A protein surface that mixes grease with charge poses an awkward problem. Its tryptophans, leucines and phenylalanines offer a binder plenty to pack against, but covering them can also strip water from nearby acids and bases, which then need new partners. The site here was such a surface, spread over the strands and loops of a B30.2/SPRY domain-containing protein from the newt Pleurodeles waltl, and the binder was a nanobody of 113 residues.

The target sequence, which may be just one domain of the protein: MVLVSIVLFSVLGHIGADPRGGQNCTCLGRRCEVSETVLLDPDTASRWLVLSEGERRVRRSNVEQDIPDHFRKFNEACVLGRSGFSTGQHYWEVQLLQEGDGWSLGVASDTASLEEWVIEEPEAGVWVVARWGRKGQYVALTSLQATPLTLHEEPVRLGVHLDYEGGRLSLCNADTMEHLYTFTEAGFTDRVYPYLHLGLFAEMRLD

The starting nanobody: QVQLQESGGGLVQAGGSLRLSCAASGNIFSYFAMGWYRQAPGKEREFVAAITSDGDTYYADSVKGRFTISRDNAKNTVYLQMNSLKPEDTAVYYCASFMKGYWGQGTQVTVSS

Structure prediction before any mutation:
């Protein structure tokens, strides 16, 4: 059953072939990986966020949205992807339409939205790379501290690669293939979801 | 955890002034945009003012020219100077950290005719 969906990744794709024509290679140089389609989950989206384009686009609003409450809604300007992962390898891309006053991007456990305050660190089930401020300090949020990142080129599209069994989450610049950071030994024990956190004036789109 | 504490609210006559303060715990305050929202009884919270980590300021149209937001990163504090107050400014004023989503408990501002 599971093997049917794996086999259908391209017309010319066969196991053992190295086709650049597969067009599924990730920014991490892995070949024949399939990019996931990620839709955002309106039930988790903060009242400070506006979703559009069929839940593929999100912007930070200056006005709290008048929408029904939900027990999984974030209080902060955060949102989860609709589909979570508990096995396998997954890759998706996020376009940074407006960086605003910053953002965080990665994965979070399904309980992250149940806290009054999101603690963006691995011990709390949140693994992210972030950009702080309009002048841009890039960091990986590791434990109770931020690990500074040095980038050679400002990303406009970020790739996120999850290796659940391997306990790894990697982020990269999807246009230049530049590696940003890899969380290792992540110890995933729960289902994890794509996770976006938008600062003032930020806007993003899922590919 | 970071906590935000507002102060400086109170009762004031129309045309008067108040200065709100918002103190934050933690040393990451300087990285984030800070600001103020307000909520009048029976209404949605609305944006009042924001100041970015770099010091750029933004105001709702209803308060431009009357309110001034500022920040002191050494004291982890953001301020809202409110001048020429009107009865329509009566609300609970909330301090917020936009990127990290922290919110204060609110401080009441009441402007009498």
């Amino acid at each position: 059953m599971v093997l049917v969906s794996i086999v259908l990744f391209s017309v010319l794709g066969h196991i053992g072939a190295d086709p650049r024509g597969g067009q599924n290679c990730t920014c991490l140089g892995r070949r024949c990986e399939v990019s996931e389609t990620v839709l955002l989950d309106p039930d988790t989206a903060s009242r400070w966020l506006v979703l559009s384009e069929g839940e593929r686009r999100v912007r930070r609003s200056n006005v709290e949205q008048d929408i029904p409450d939900h027990f999984r809604k974030f209080n902060e300007a955060c949102v989860l992807g609709r589909s979570g992962f508990s096995t396998g390898q997954h890759y998706w891309e996020v376009q940074l339409l407006q960086e605003g006053d910053g953002w965080s991007l990665g994965v979070a456990s399904d309980t992250a939205s149940l806290e009054e305050w999101v603690i963006e660190e691995p011990e709390a089930g949140v693994w992210v790379v972030a950009r702080w401020g309009r002048k841009g300090q890039y960091v990986a949020l590791t434990s109770l501290q931020a690990t500074p990142l040095t980038l050679h080129e400002e990303p406009v599209r970020l790739g996120v690669h999850l290796d659940y069994e391997g306990g790894r989450l990697s982020l990269c610049n999807a246009d230049t293939m530049e590696h940003l950071y890899t969380f290792t030994e992540a110890g995933f024990t729960d289902r994890v979801y794509p996770y976006l956190h938008l600062g003032l004036f930020a806007e993003m789109r899922l590919d | 955890q970071v906590q935000l504490q507002e102060s400086g609210g109170g009762l004031v006559q129309a045309g008067g002034s108040l200065r709100l303060s918002c103190a934050a715990s933690g040393n990451i305050f300087s990285y984030f945009a800070m600001g103020w929202y307000r909520q009048a009884p029976g209404k949605e919270r609305e944006f009042v003012a924001a100041i970015t980590s770099d010091g750029d300021t933004y105001y709702a149209d209803s308060v431009k020219g009357r309110f001034t937001i500022s920040r002191d990163n050494a004291k982890n504090t953001v301020y809202l100077q409110m001048n020429s107050l009107k009865p329509e400014d009566t609300a609970v004023y909330y301090c917020a950290s936009f990127m990290k989503g922290y919110w204060g408990q609110g401080t009441q501002v009441t402007v009498s005719s």

All structures and binding changes below came from a computational model, and none was observed in an experiment. A script chose the mutations, and each variant was built on and compared with the incumbent, the best design up to that point. Residues are numbered sequentially along each chain, not by an antibody scheme.

At the outset, the nanobody's CDR1 lay against target W132 and D101, and CDR2 reached target R134, K135 and F201. In CDR3, F98 and M99 met the area around target R60, H197 and L200, while framework residues leaned on target W48 and W117.

## Variant 1: G101A

G101A, in CDR3, left predicted affinity essentially unchanged. The glycine had only grazed target E76 and W117, whereas the alanine's methyl group rested on E76. The pose shifted too: framework R45 gained a salt bridge to target E116, while binder F47 and T52 lost their contacts with target N62 and R134. These trades may have cancelled out, and the starting design remained the incumbent.

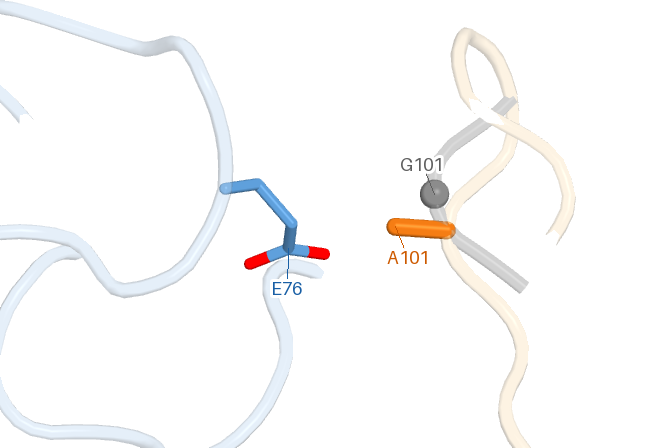
G101A beside target E76, with the old binder laid onto the new pose; in close-ups the old side chain is gray, the new one orange and target residues blue. Only one of the repeated predictions is pictured each time, with dashes for its possible hydrogen bonds; the text counts only contacts that most of the models share.

## Variant 2: M99H

M99H, also in CDR3, was computed to be unfavorable. The methionine had nestled against target G102, W103, S104 and H197, with its backbone hydrogen-bonded to H197. The model could not place the mutant reliably, so its contacts were unknown. A rigid, polar ring was plausibly a poor substitute for a flexible, greasy chain in this spot, and M99 stayed.

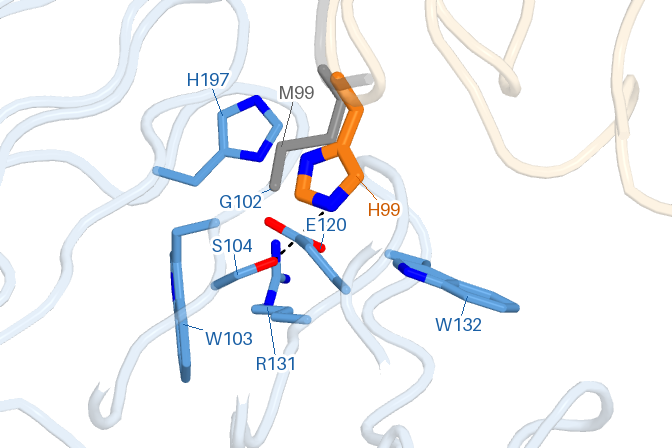
M99H near target G102, W103, S104 and H197.

## Variant 3: M34I and Y58N

Pairing M34I in CDR1 with Y58N in CDR2 made no appreciable difference to predicted affinity. Neither residue at position 34 touched the target consistently. At position 58, asparagine lay against target F201 just as tyrosine had, suggesting that the aromatic ring was dispensable. Neither mutation was carried into the next variant.

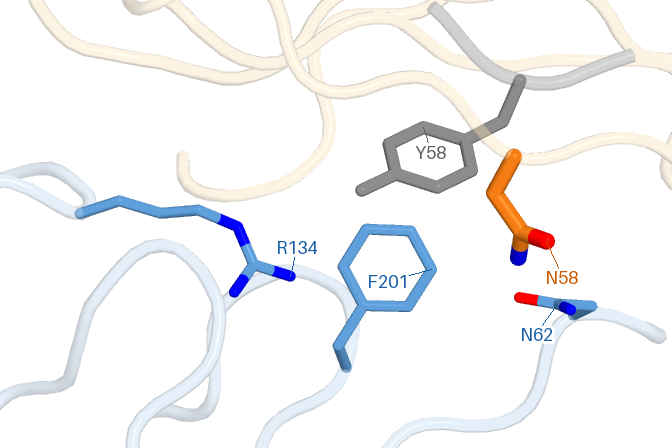
Y58N with target N62, R134 and F201.

## Variant 4: F98K and G101N

Predicted affinity was far lower with the CDR3 mutations F98K and G101N. Binder F98 had packed against target R60 and L200 and made a backbone hydrogen bond to R60, while G101 had hardly touched anything. No trustworthy pose emerged. Lysine may have put an unwelcome positive charge next to R60 while giving up nonpolar packing, but the two mutations were not tested separately. Both were dropped.

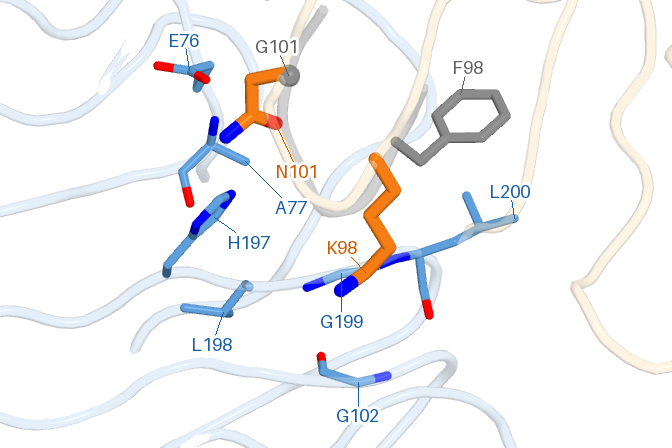
F98K and G101N near target E76, H197 and L200, with the variant laid onto the earlier design's pose.

## Variant 5: G101F

G101F was computed to be neutral. Where glycine had made only glancing contact, the phenylalanine ring spread across target R60, E76, A77 and H197, and a like-charge approach between framework E44 and target D66 disappeared. So there was room for a large side chain, but filling it brought no predicted reward, perhaps because the ring covered charged groups without pairing with them. The incumbent stood.

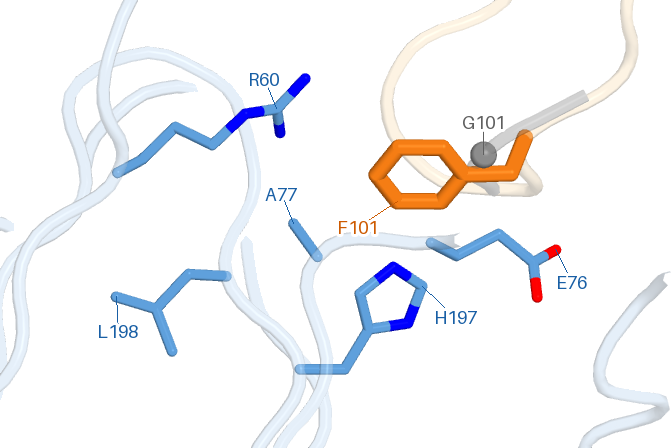
G101F among target R60, E76, A77 and H197.

## Variant 6: F98W and G101R

Combining F98W with G101R in CDR3 gave a lower predicted affinity. The complex was too uncertain to show what either new side chain did. Tryptophan may have been too bulky for the place F98 had occupied against target R60 and L200, although the arginine's share in the result could not be separated out. The pair was discarded.

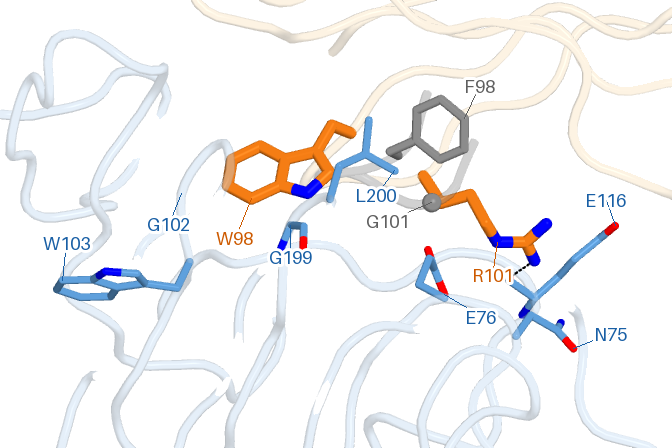
F98W and G101R near target E76, W103 and L200.

## Variant 7: Y58N and G101R

Y58N in CDR2 together with G101R in CDR3 was computed to be favorable. Binder R101 formed a salt bridge with target E76 and lay against W117, both of which glycine had merely brushed. Arginine suits such a spot, since its tip can pair with an acid while the rest covers an aromatic ring. Position 58 moved from target F201 to N62.

The pose also shifted. Binder T52 picked up target D101 and F201, and framework F47 reached target W48, while M99 lost its contact with target S104 and its backbone hydrogen bond to H197. The salt bridge was an appealing explanation, though neither mutation was tested alone. This variant became the incumbent.

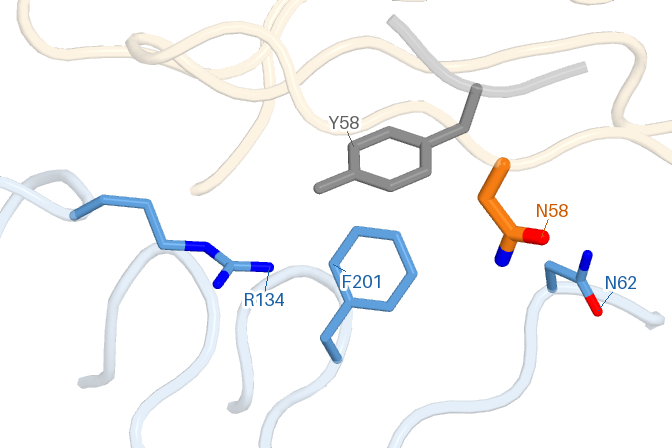
Y58N alongside target N62, R134 and F201.

## Variant 8: M99H

On the new incumbent, M99H was computed to be strongly unfavorable. The methionine had still been packing against target G102, W103 and H197, and the histidine version yielded no dependable structure. Seeing a loss in both backgrounds strengthened the inference that this patch preferred a pliable, nonpolar side chain. M99 was retained.

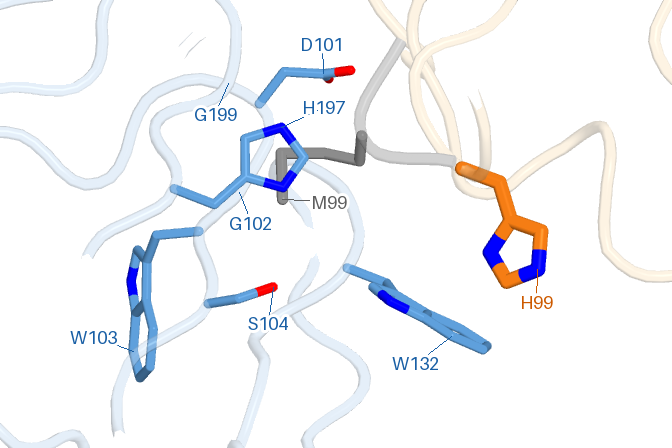
M99H close to target G102, W103 and H197.

## Variant 9: F32Y and N58R

With F32Y in CDR1 and N58R in CDR2, predicted affinity was much lower. Binder F32 had rested on target W132 and N58 on target N62, but the model could not settle on an arrangement for the double mutant. Either an added hydroxyl beside W132 or a long, charged side chain beside N62 could have been responsible. Neither was kept.

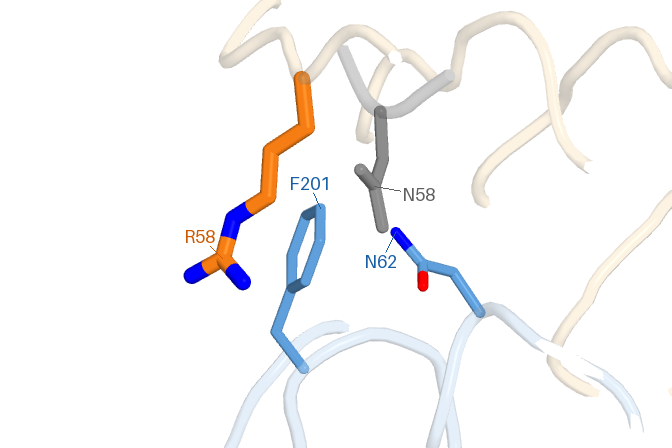
N58R near target N62 and F201.

## Variant 10: A50M

A50M, in CDR2, was computed to be highly unfavorable. The alanine had sat at the edge of contact with target L200, a seemingly natural partner for a longer hydrophobic side chain. Yet the mutant could not be positioned with any confidence, and the contacts did not explain why. The incumbent was unchanged.

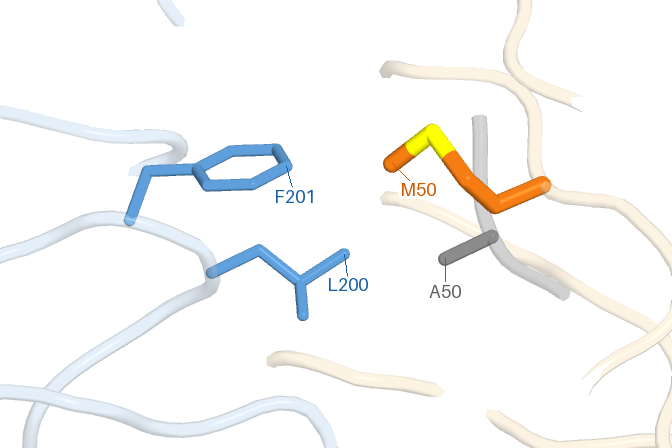
A50M next to target L200 and F201.

## Variant 11: F32H

Predicted affinity fell steeply with F32H in CDR1. The phenylalanine had packed against target W132, and with histidine the binding geometry became uncertain. Histidine is also aromatic, but it is smaller and more polar, so this result suggested that a hydrophobic ring mattered here. F32 stayed.

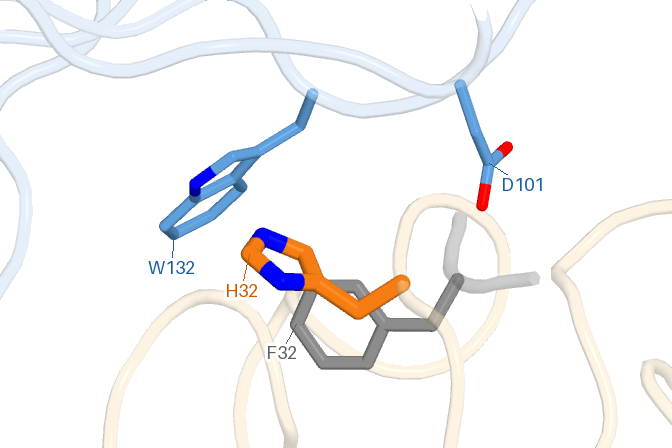
F32H with target D101 and W132.

## Variant 12: D54I and N58Y

The CDR2 pair D54I and N58Y was computed to be very unfavorable. Binder D54 had lain against target R134 and N58 against target N62, and no credible complex was found after the swap. Isoleucine removed a negative charge from beside an arginine, a plausible cost, but the restored tyrosine might also have fitted the shifted pose badly. Both were set aside.

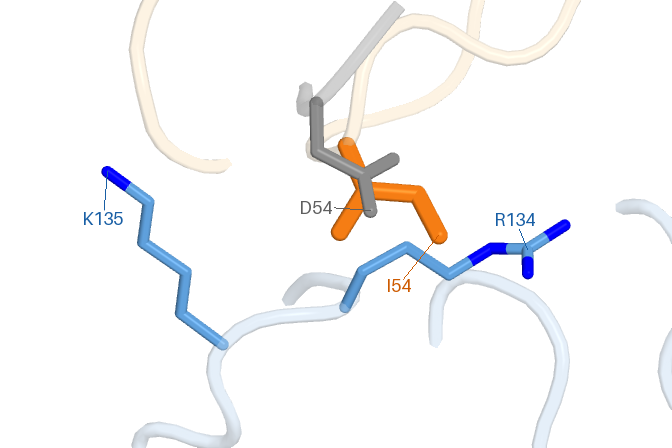
D54I near target R134 and K135, with the variant laid onto the earlier design's pose.

## Variant 13: R101H

R101H in CDR3 lowered predicted affinity. Histidine still touched target E76 and W117, but the salt bridge was gone, as expected for a shorter and mostly uncharged side chain. More distant contacts vanished too: binder F47 with target W48, N58 with target N62, and a salt bridge from D56 to target R134. This single mutation supported the idea that charge pairing at position 101 helped hold the wider interface in place, and R101 remained.

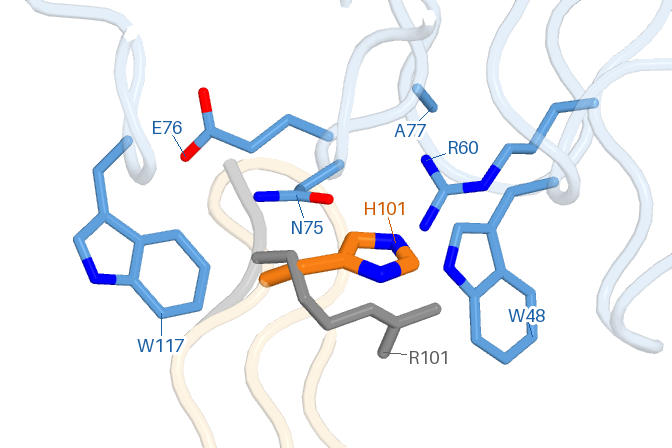
R101H near target E76 and W117, with the old binder laid onto the new pose.

## Variant 14: M34I and K100R

Predicted affinity was higher with M34I in CDR1 and K100R in CDR3. Position 34 again had no consistent contact with the target. The lysine at position 100 had none either, but arginine reached target W132, where its flat guanidinium group could suit the broad indole ring. That made K100R the more visible candidate, although an indirect effect of I34 on the nanobody's loops could not be excluded. Both mutations entered the incumbent.

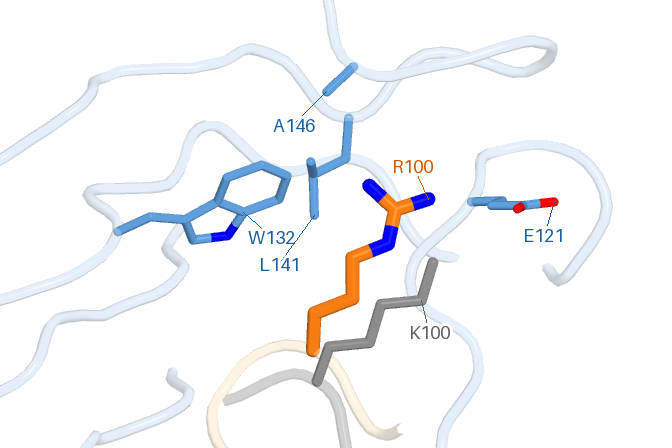
K100R with target W132, L141 and A146.

## Variant 15: A50M

In this background, the CDR2 mutation A50M was computed to be favorable. Methionine turned the alanine's faint touch on target L200 into real hydrophobic packing. Elsewhere, binder Y31 gained contact with target W132, Y37 with target W117, and N58 hydrogen-bonded to the backbone of target N62. Binder A33 lost its backbone hydrogen bond to target D101, and T52 left F201.

The same mutation had been strongly unfavorable in the predictions for variant 10, and only M34I and K100R distinguished the two backgrounds. Those changes may have helped the interface accommodate methionine, though the contacts did not show how. This variant took over as incumbent.

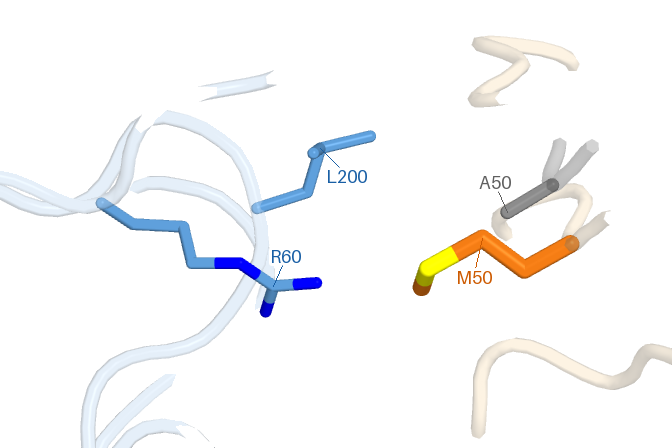
A50M beside target R60 and L200.

## Variant 16: D54S and D56E

D54S and D56E, both in CDR2, gave a far lower predicted affinity. Each aspartate had formed a salt bridge with target R134. Glutamate at position 56 preserved its bridge and its contact with target F201, but serine at position 54 scarcely reached R134. The lost charge pair was the likelier cause, though the longer glutamate may have contributed. The aspartates stayed.

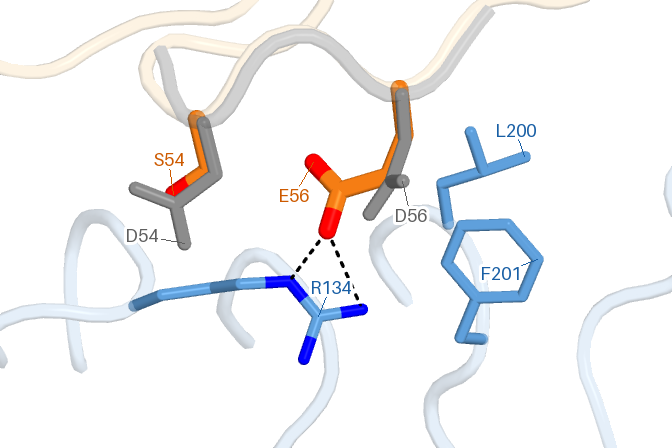
D54S and D56E with target R134, L200 and F201.

## Variant 17: D56M and N58Y

The CDR2 combination of D56M and N58Y was computed to be sharply unfavorable. Methionine kept the contact with target F201 but could not form a salt bridge with R134. Tyrosine still packed against target N62 and L200 but lacked the asparagine's hydrogen bond to the N62 backbone. Binder Y31 also lost a backbone hydrogen bond to target G133, and T52 lost contact with target D101. Packing apparently could not replace the polar interactions, and both mutations were rejected.

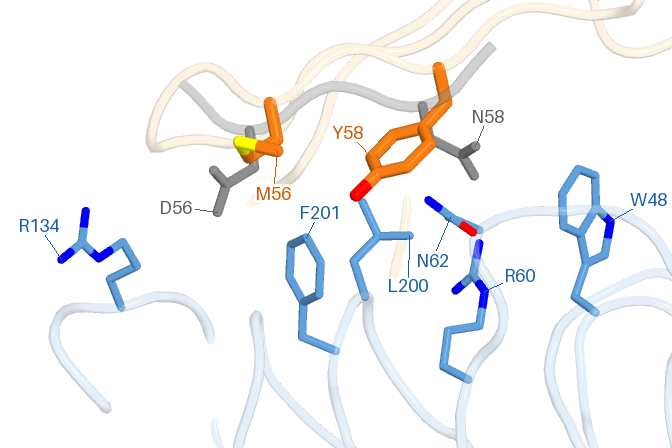
D56M and N58Y among target N62, R134, L200 and F201.

## What this target wants

The best design overall was variant 15, carrying M34I, A50M, Y58N, K100R and G101R. Its predicted affinity was far higher than that of the starting nanobody, and its interface was modelled with confidence.

Its sequence: QVQLQESGGGLVQAGGSLRLSCAASGNIFSYFAIGWYRQAPGKEREFVAMITSDGDTNYADSVKGRFTISRDNAKNTVYLQMNSLKPEDTAVYYCASFMRRYWGQGTQVTVSS

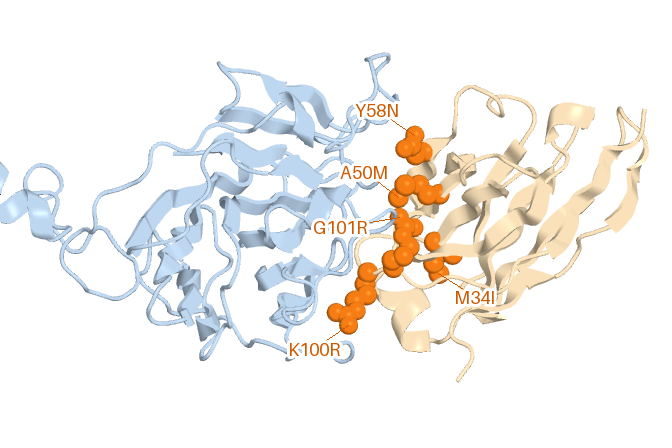
The whole final complex, with the target in pale blue, the binder in pale orange and side chains that differ from the start as orange spheres.

The predictions favored nonpolar side chains on the target's hydrophobic patches: F32 against target W132, and a flexible M99 against target W103, H197 and G199. M50 on target L200 was favored only once I34 and R100 were present. Binder Y31 added contacts with target W132, G133 and Q137, while framework F47 covered target W48, and framework Y37 and W103 covered target W117.

Around that packing, they favored well-matched polar groups. Binder R101 paired with target E76, and D54 and D56 both paired with target R134. N58 hydrogen-bonded to the backbone of target N62, and R100 lay on target W132 and L144 while bonding to the backbone of S143 and L144. The evidence for positions 54, 56, 58 and 100 came only from paired mutations, so their individual roles were less certain.

The predictions argued against histidine at positions 32, 99 and 101, and against variants that removed either acid facing R134. Both variants that replaced F98 also fared worse, though it had no steady contact in the final model. Bulk alone at position 101 earned nothing: the favored side chain there both covered the target's ring and answered its charge.